# Mutating a minibinder against a putative phage head-tail adaptor

Our target is a putative phage head-tail adaptor from Peptoniphilaceae.

Target sequence: MFTEIITLLKKVKTIDEYGDTKITYEKKEVFGRLDRVYFSEALQAMSQGFENQFRFTLSDYYDYQKEEELIFDDEKYRIINTQRKGTSIELNCIKGID

Starting binder sequence: SHNFSEEELQQLKQIAQQLIQALQRQGDDSEEPRRIIKNLRKLAERNDADTLHRYLVYQLEQLLEESDDEEFRQKLQQLREAVQ

Predicted starting complex, target first:
């Protein structure tokens, strides 16, 4: 059951009227669930500990379009890797420092 | 995204409140209904009609697939028709 609301953040680069690169973020609310903390020795080394590792499963694989960050419960996460699970997708994340 | 009128937003909020009440009447202490109730309240408070509409449609379908309680199912079907 996917009861949670997850906001995917897509970085969008555009060229403004002066030729400069402008970075904005497109937000997309999708549905999913928080799985318990993911343990991997490789992710542990990257995250400097277990308490920052989180796995989110999205209800629909096609909702994921290679976004690099998400917001859940007003906190920002960096998406490190993904794995398709049938019609859903798992996002392995580190709770992020901006 | 759809442009929802203020009248349509208020209708979605009424549907959300009825779903909250139906979930509370089930007396299920598990995490699932508590999370749905929390998120319904959060979306209604934000006035995010598009997300609230999509969330209601999704959760009503999932609850209908999983519930065996006839009275609860009848209420869920009523709400599903109202949200369309």
């Amino acid at each position: 059951m996917f009861t949670e609301i997850i906001t995917l953040l897509k970085k969008v680069k555009t060229i403004d009227e002066y030729g400069d690169t402008k970075i904005t973020y497109e937000k997309k609310e999708v549905f999913g669930r928080l799985d318990r903390v993911y343990f991997s020795e490789a992710l542990q080394a990257m995250s400097q500990g277990f308490e920052n590792q989180f796995r989110f499963t999205l209800s629909d694989y096609y909702d994921y379009q290679k976004e690099e960050e998400l917001i859940f419960d007003d906190e920002k996460y960096r998406i490190i890797n993904t794995q398709r699970k049938g019609t859903s997708i798992e996002l392995n994340c580190i709770k992020g420092i901006d | 995204s759809h442009n929802f009128s203020e009248e349509e937003l208020q209708q979605l909020k009424q549907i959300a409140q009825q779903l909250i009440q139906a979930l509370q009447r089930q007396g299920d202490d598990s995490e699932e209904p508590r999370r749905i109730i929390k998120n319904l309240r959060k979306l209604a408070e934000r006035n995010d009609a598009d997300t609230l509409h999509r969330y209601l449609v999704y959760q009503l379908e999932q609850l209908l697939e999983e519930s065996d309680d006839e009275e609860f199912r009848q209420k869920l079907q009523q709400l599903r028709e109202a949200v369309q």

Every structure and every verdict on binding here comes from computation, not from experiment.

Round 1. We begin with E32Q, in helix 2 of the binder, where the glutamate rests against the target's M1. Predicted binding is essentially unchanged, so we keep the starting design. The glutamine still touches M1, and binder R35 picks up a salt bridge to target D73. The negative charge at position 32 seems dispensable.

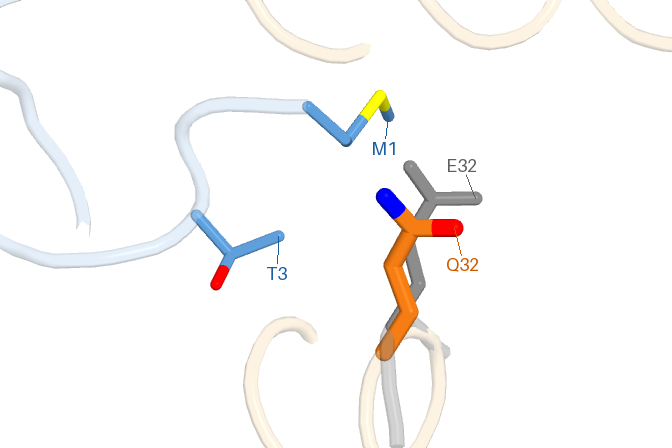
E32Q is shown with the old side chain in gray, the new one in orange, and target M1 and T3 in blue. In every panel, a dashed line is a polar contact in that particular model; the discussion ignores those that don't recur across predictions.

Round 2. Next is Y55K, in helix 3. This tyrosine lies against target T3, I5 and F31 and hydrogen-bonds to the backbone of T3. The variant is far less likely to bind, by the model. No reliable pose emerges, but a flexible, charged lysine is probably a poor substitute for a ring on this largely nonpolar patch.

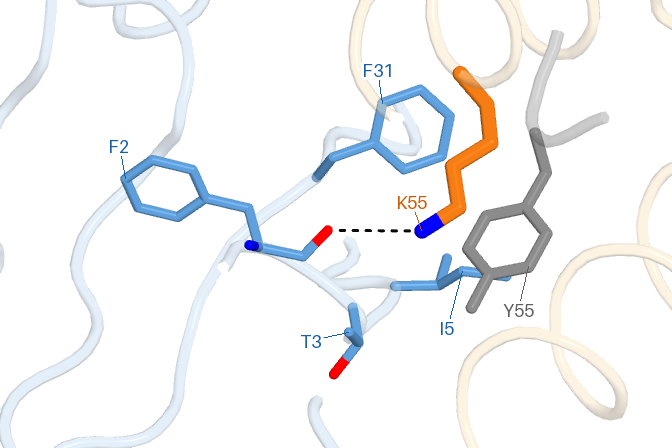
Y55K is shown beside target F2, T3, I5 and F31.

Round 3. Back in helix 2, we have N39T. The asparagine hydrogen-bonds to target E4 and the T3 backbone, and it also touches I5. Predicted binding is reduced. Threonine only grazes those residues, while binder L43 loses target I5 and binder T51 loses target E29. The shorter, branched side chain probably cannot reach the amide's partners.

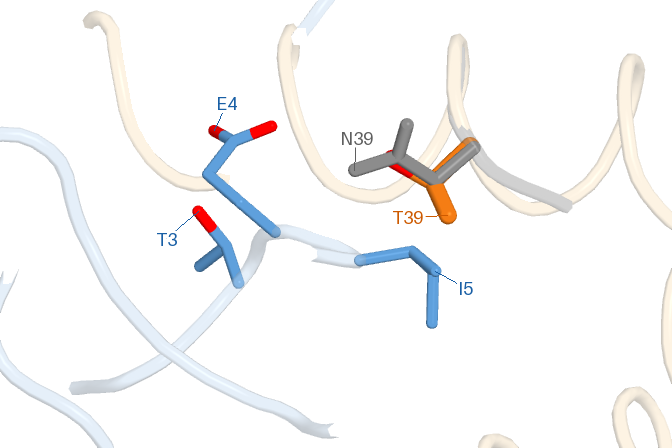
N39T appears with target T3, E4 and I5.

Round 4. R54K/Y55E changes neighbors in helix 3. The arginine hydrogen-bonds to the backbone of target E29 and leans on F31, while the tyrosine covers T3, I5 and F31. The pair is strongly disfavored by the calculation. With no dependable pose, we cannot divide the blame, although this again puts a charge in place of the ring at 55.

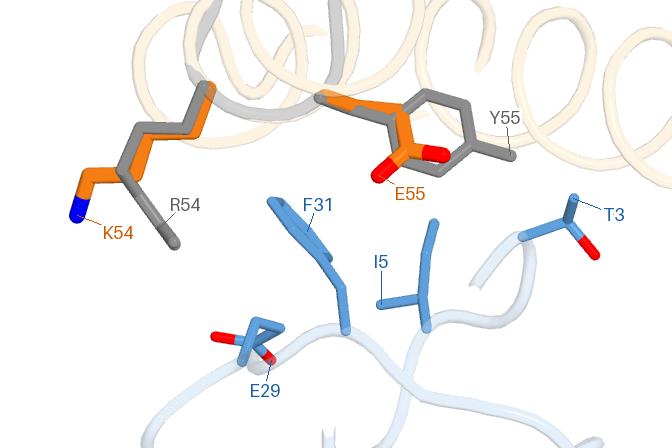
R54K/Y55E is laid onto the earlier design's pose, near target T3, I5, E29 and F31.

Round 5. Now consider L43A/R54I. The leucine, in helix 2, touches target I5, and the arginine meets target E29 and F31. Predicted binding is much weaker, and the binder's placement becomes uncertain. Alanine offers less nonpolar surface, and an isoleucine side chain cannot donate a hydrogen bond, so either mutation could be costly.

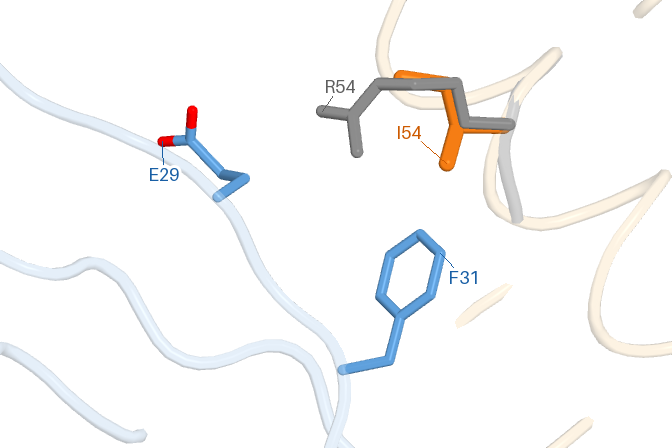
R54I is superimposed on the earlier design's pose beside target E29 and F31.

Round 6. L43F/Y55F puts phenylalanine at two positions that touch target I5, the tyrosine also reaching T3 and F31. The result is far inferior by the score, with no trustworthy complex to inspect. The bulkier residue at 43 may crowd the interface, or the missing hydroxyl at 55 may cost the bond to the T3 backbone. This round cannot separate the two.

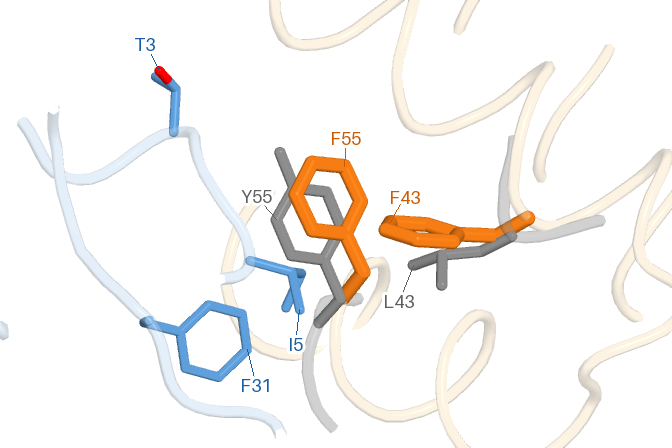
L43F/Y55F is drawn with target T3, I5 and F31.

Round 7. L43Y/Y58L replaces the leucine on target I5 and a helix 3 tyrosine that lies on target F2, F31 and S59. By the model, this variant is much less likely to bind. It has no well-defined pose, so contacts cannot tell us why. Too much bulk at 43 and the loss of a flat ring at 58 are both plausible.

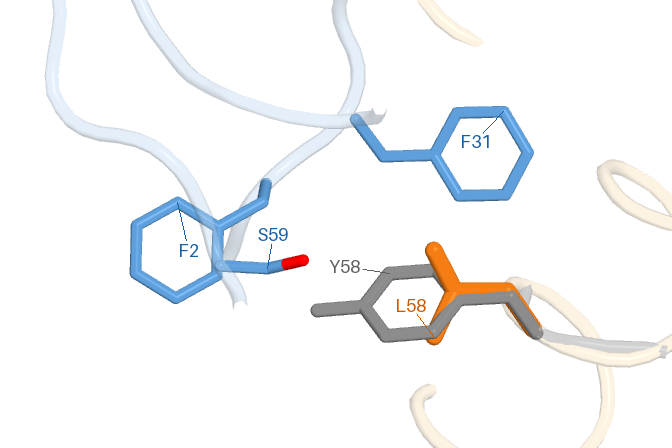
Y58L is placed on the earlier design's pose, with target F2, F31 and S59.

Round 8. E32Q/R54K alters the glutamate beside target M1 and the arginine at target E29 and F31. Predicted binding is weaker. Q32 touches target M1 and T3, and K54 keeps F31 but lacks the hydrogen bond to the E29 backbone. Since E32Q alone is neutral, lysine is the likely cause, which suggests that arginine's reach and bonding geometry matter beyond its charge.

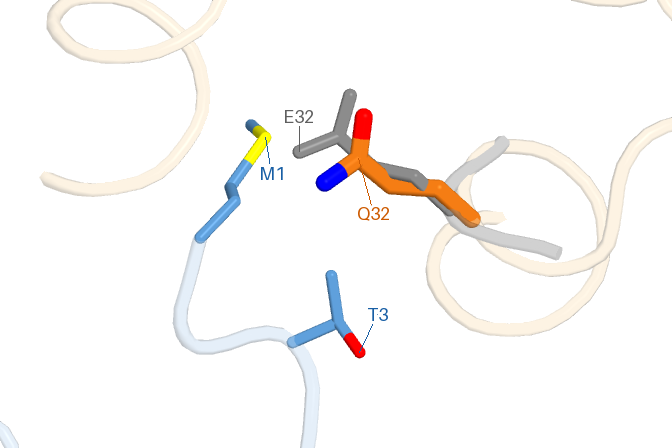
E32Q is seen next to target M1 and T3.

Round 9. R54V comes by itself, replacing the arginine that bonds to the target's E29 backbone and rests on F31. The calculation strongly disfavors it and finds no convincing pose. Here the loss belongs to position 54 alone, presumably because valine is short and its side chain cannot hydrogen-bond.

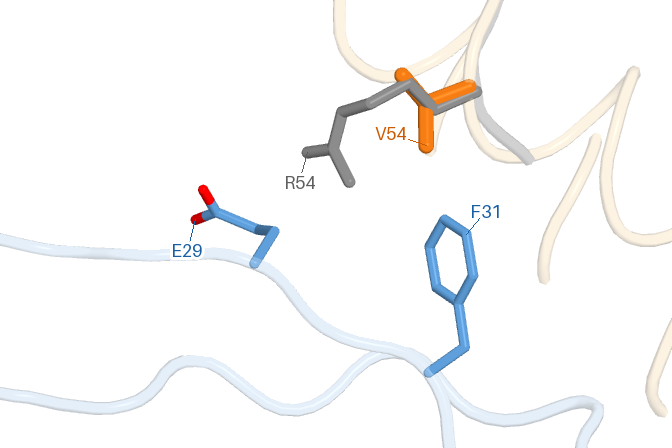
R54V is overlaid on the earlier design's pose near target E29 and F31.

Round 10. Still working from the starting design, we come to T51L in helix 3, where threonine touches target E29. Predicted binding is improved, and this becomes the best design so far. Leucine keeps E29 and also reaches target F31, plausibly extending the nonpolar cover over that ring. Binder D48 is no longer close to the like-charged E29, which may help too. Binder R35 gains a salt bridge to target D73, though that brings no benefit in round 1.

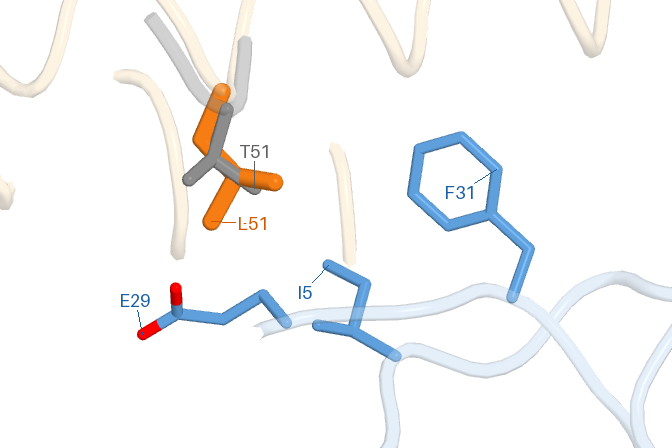
T51L is shown among target I5, E29 and F31.

Round 11. With L51 carried forward, I36S/L43K changes the helix 2 residues that sit on target T3 and I5, respectively. Predicted binding is greatly reduced, and the model cannot place the binder with confidence. Both mutations trade a nonpolar side chain for a polar or charged one, which probably spoils the packing, but we cannot say which matters more.

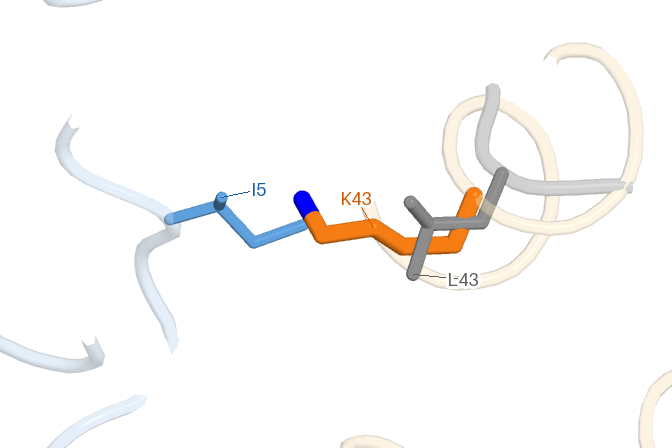
L43K is laid onto the earlier design's pose beside target I5.

Round 12. Next comes E32V/Y58F. In the best design so far, the glutamate touches target M1 and T3, and the tyrosine touches target F2 and F31. The pair is favored by the calculation, and both mutations are carried forward. V32 keeps the same partners, F58 adds target S59, and binder Q62 now rests on target F2 and hydrogen-bonds to its backbone. Less polar side chains may let the helices settle more snugly, but neither mutation is tested alone.

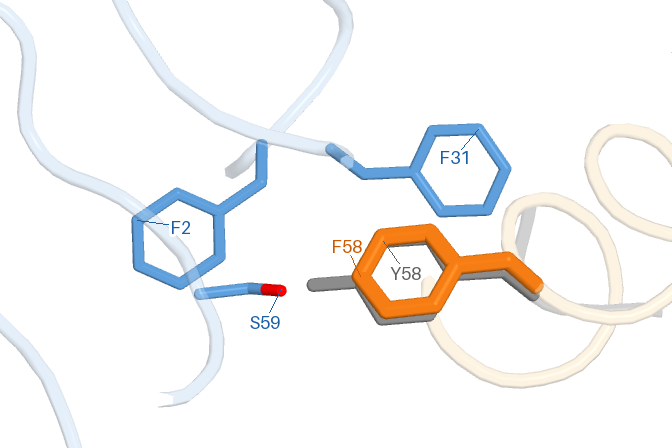
Y58F appears with target F2, F31 and S59.

Round 13. V32Q/A82I replaces the valine on target M1 and T3, along with a helix 4 alanine that has no consistent contact with the target. Predicted binding is about the same, and neither mutation is kept. Q32 touches the same residues, and I82 likewise makes no lasting contact. Position 32 looks tolerant, which hints, without proving it, that Y58F matters more in round 12.

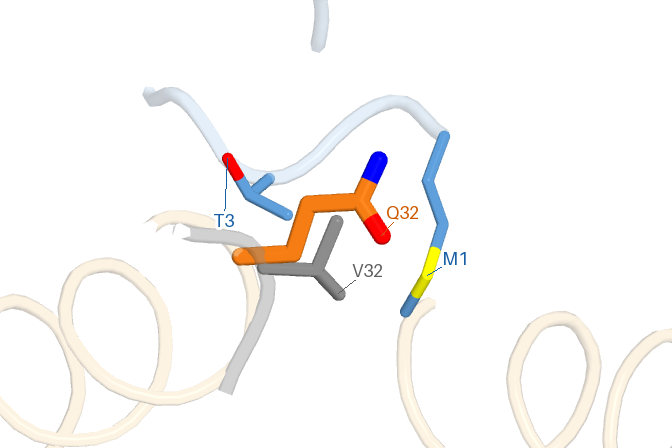
V32Q is drawn beside target M1 and T3.

Round 14. L63F changes a helix 3 leucine that lies against target M1. The variant is level with the best design so far by the score, so leucine stays. Phenylalanine also touches M1 and finds no new partner, so its extra surface apparently adds little.

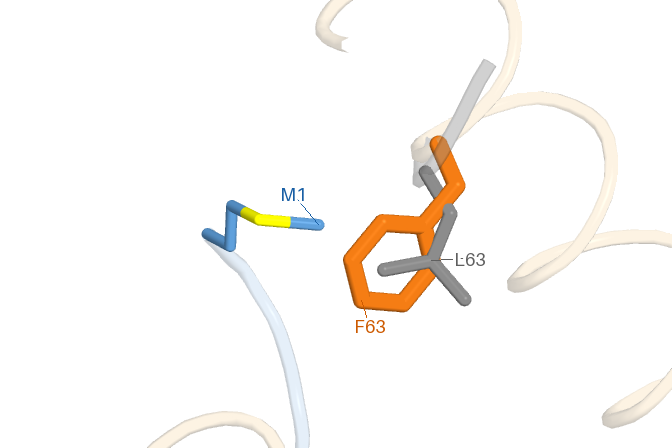
L63F is shown with target M1.

Round 15. R54V/Q59S replaces two helix 3 residues that hydrogen-bond to the target's backbone, the arginine at E29 and the glutamine at F2. The arginine also touches F31. Predicted binding is far weaker. V54 still meets F31, but both bonds are gone, S59 only brushes target M1, and binder E66 loses its contact with M1. A new salt bridge from binder K38 to target D73 does not compensate. Given round 9, R54V could explain the loss, leaving the cost of Q59S unknown.

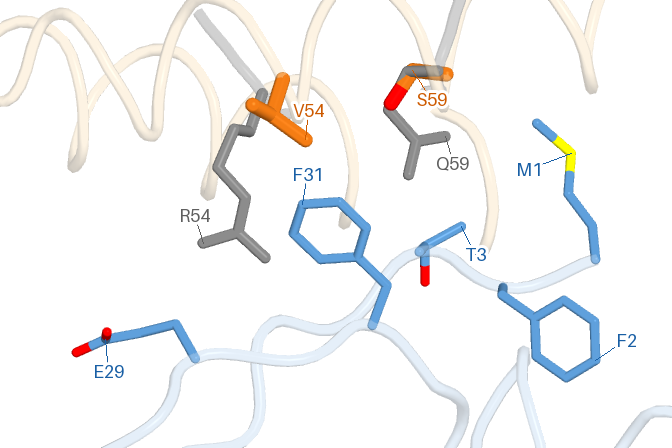
R54V/Q59S appears with target M1, F2, T3, E29 and F31.

Round 16. R35L replaces a helix 2 arginine that lies along target E4 and forms salt bridges with E4 and D73. Predicted binding is effectively unchanged, and we retain the arginine. Leucine still touches E4, with no salt bridges. Those charge pairs seem to contribute little overall, perhaps because water competes for them.

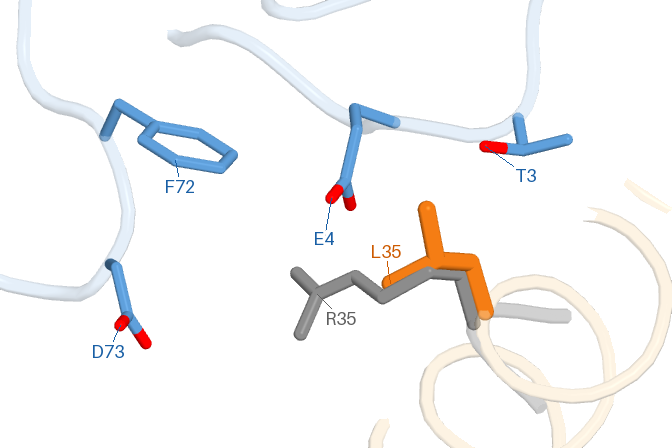
R35L is seen near target T3, E4, F72 and D73.

Round 17. F58W enlarges the ring that sits on target F2, F31 and S59. The calculation neither favors nor disfavors it, so F58 remains. Tryptophan keeps those partners and adds target T3, while binder V32 loses T3 and binder E31 gains a salt bridge to target R36. There appears to be room for a larger aromatic, with gains and losses that may cancel.

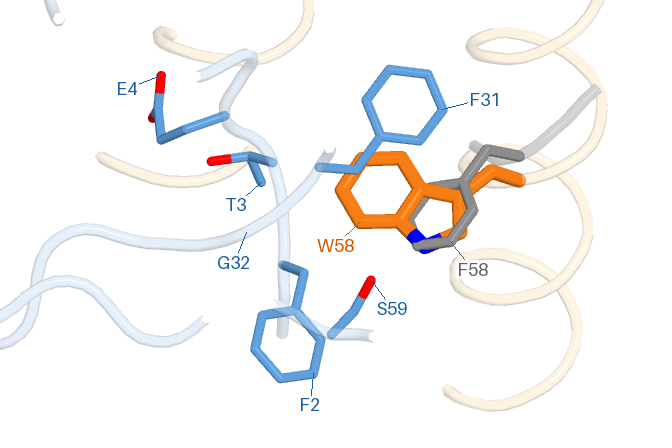
F58W is drawn among target residues including F2, T3, F31 and S59.

Round 18. Y55R replaces the tyrosine that covers target T3, I5 and F31 and bonds to the T3 backbone. This design is far less likely to bind, by the model. Arginine bonds to the backbone of both F2 and T3 and still touches T3 and F31, but it misses I5. Binder Q59 loses its own bond to F2, and binder V32 loses T3. Arginine's hydrogen bonds apparently cannot make up for the ring's fit.

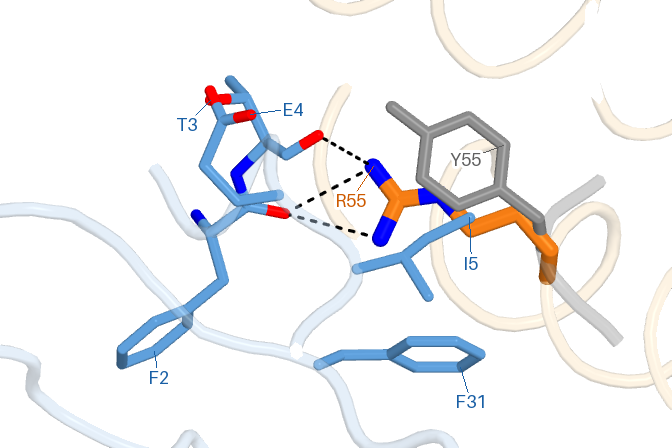
Y55R is shown with target F2, T3, E4, I5 and F31.

Round 19. Y55I puts a branched, nonpolar residue in place of that same tyrosine on target T3, I5 and F31. By the score, it is far inferior. Isoleucine keeps I5 and F31 but loses T3, backbone bond included. Binder V32 also loses T3, and binder L51 and R54 both lose F31. Being hydrophobic seems insufficient here, and the tyrosine may also help to seat its neighbors.

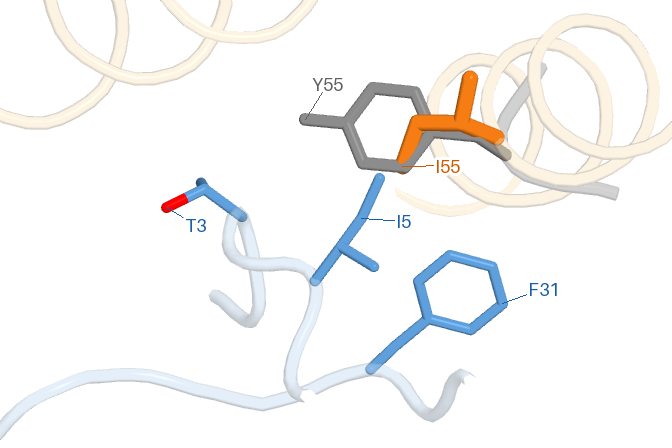
Y55I appears beside target T3, I5 and F31.

The best design overall is the one from round 12, carrying E32V/T51L/Y58F. Its predicted binding is much stronger than that of the starting design, and its interface is modelled with confidence.

Final binder sequence: SHNFSEEELQQLKQIAQQLIQALQRQGDDSEVPRRIIKNLRKLAERNDADLLHRYLVFQLEQLLEESDDEEFRQKLQQLREAVQ

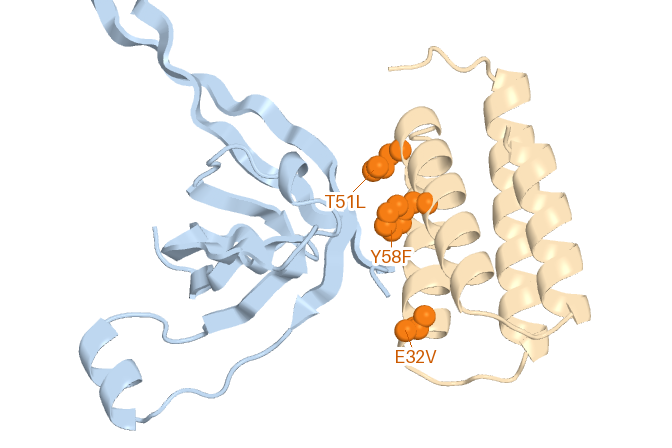
The whole final complex is shown with the target in pale blue, the binder in pale orange, and the side chains changed by E32V/T51L/Y58F as orange spheres.

So what does this target want from a binder? The predictions favor nonpolar cover over its F2, I5 and F31, together with hydrogen bonds to its backbone at T3 and E29. On the binder, the clearest requirements are tyrosine at 55, for its ring and hydroxyl, arginine at 54, for its long reach to the backbone, and asparagine at 39, for its amide. Around them, the calculation favors leucine at 51 and an aromatic at 58, where phenylalanine and tryptophan do about equally well.

Binder I36, L43 and Q59 are sensible to keep, though the evidence comes only from paired mutations. Positions 32, 35 and 63 tolerate the replacements tried, and neither salt bridges at 35 nor more bulk at 63 gives a clear predicted advantage. What the predictions tell us to avoid is a charged or aliphatic residue at 55, and a shorter side chain at 39 or 54 that gives up its hydrogen bond to the target's backbone.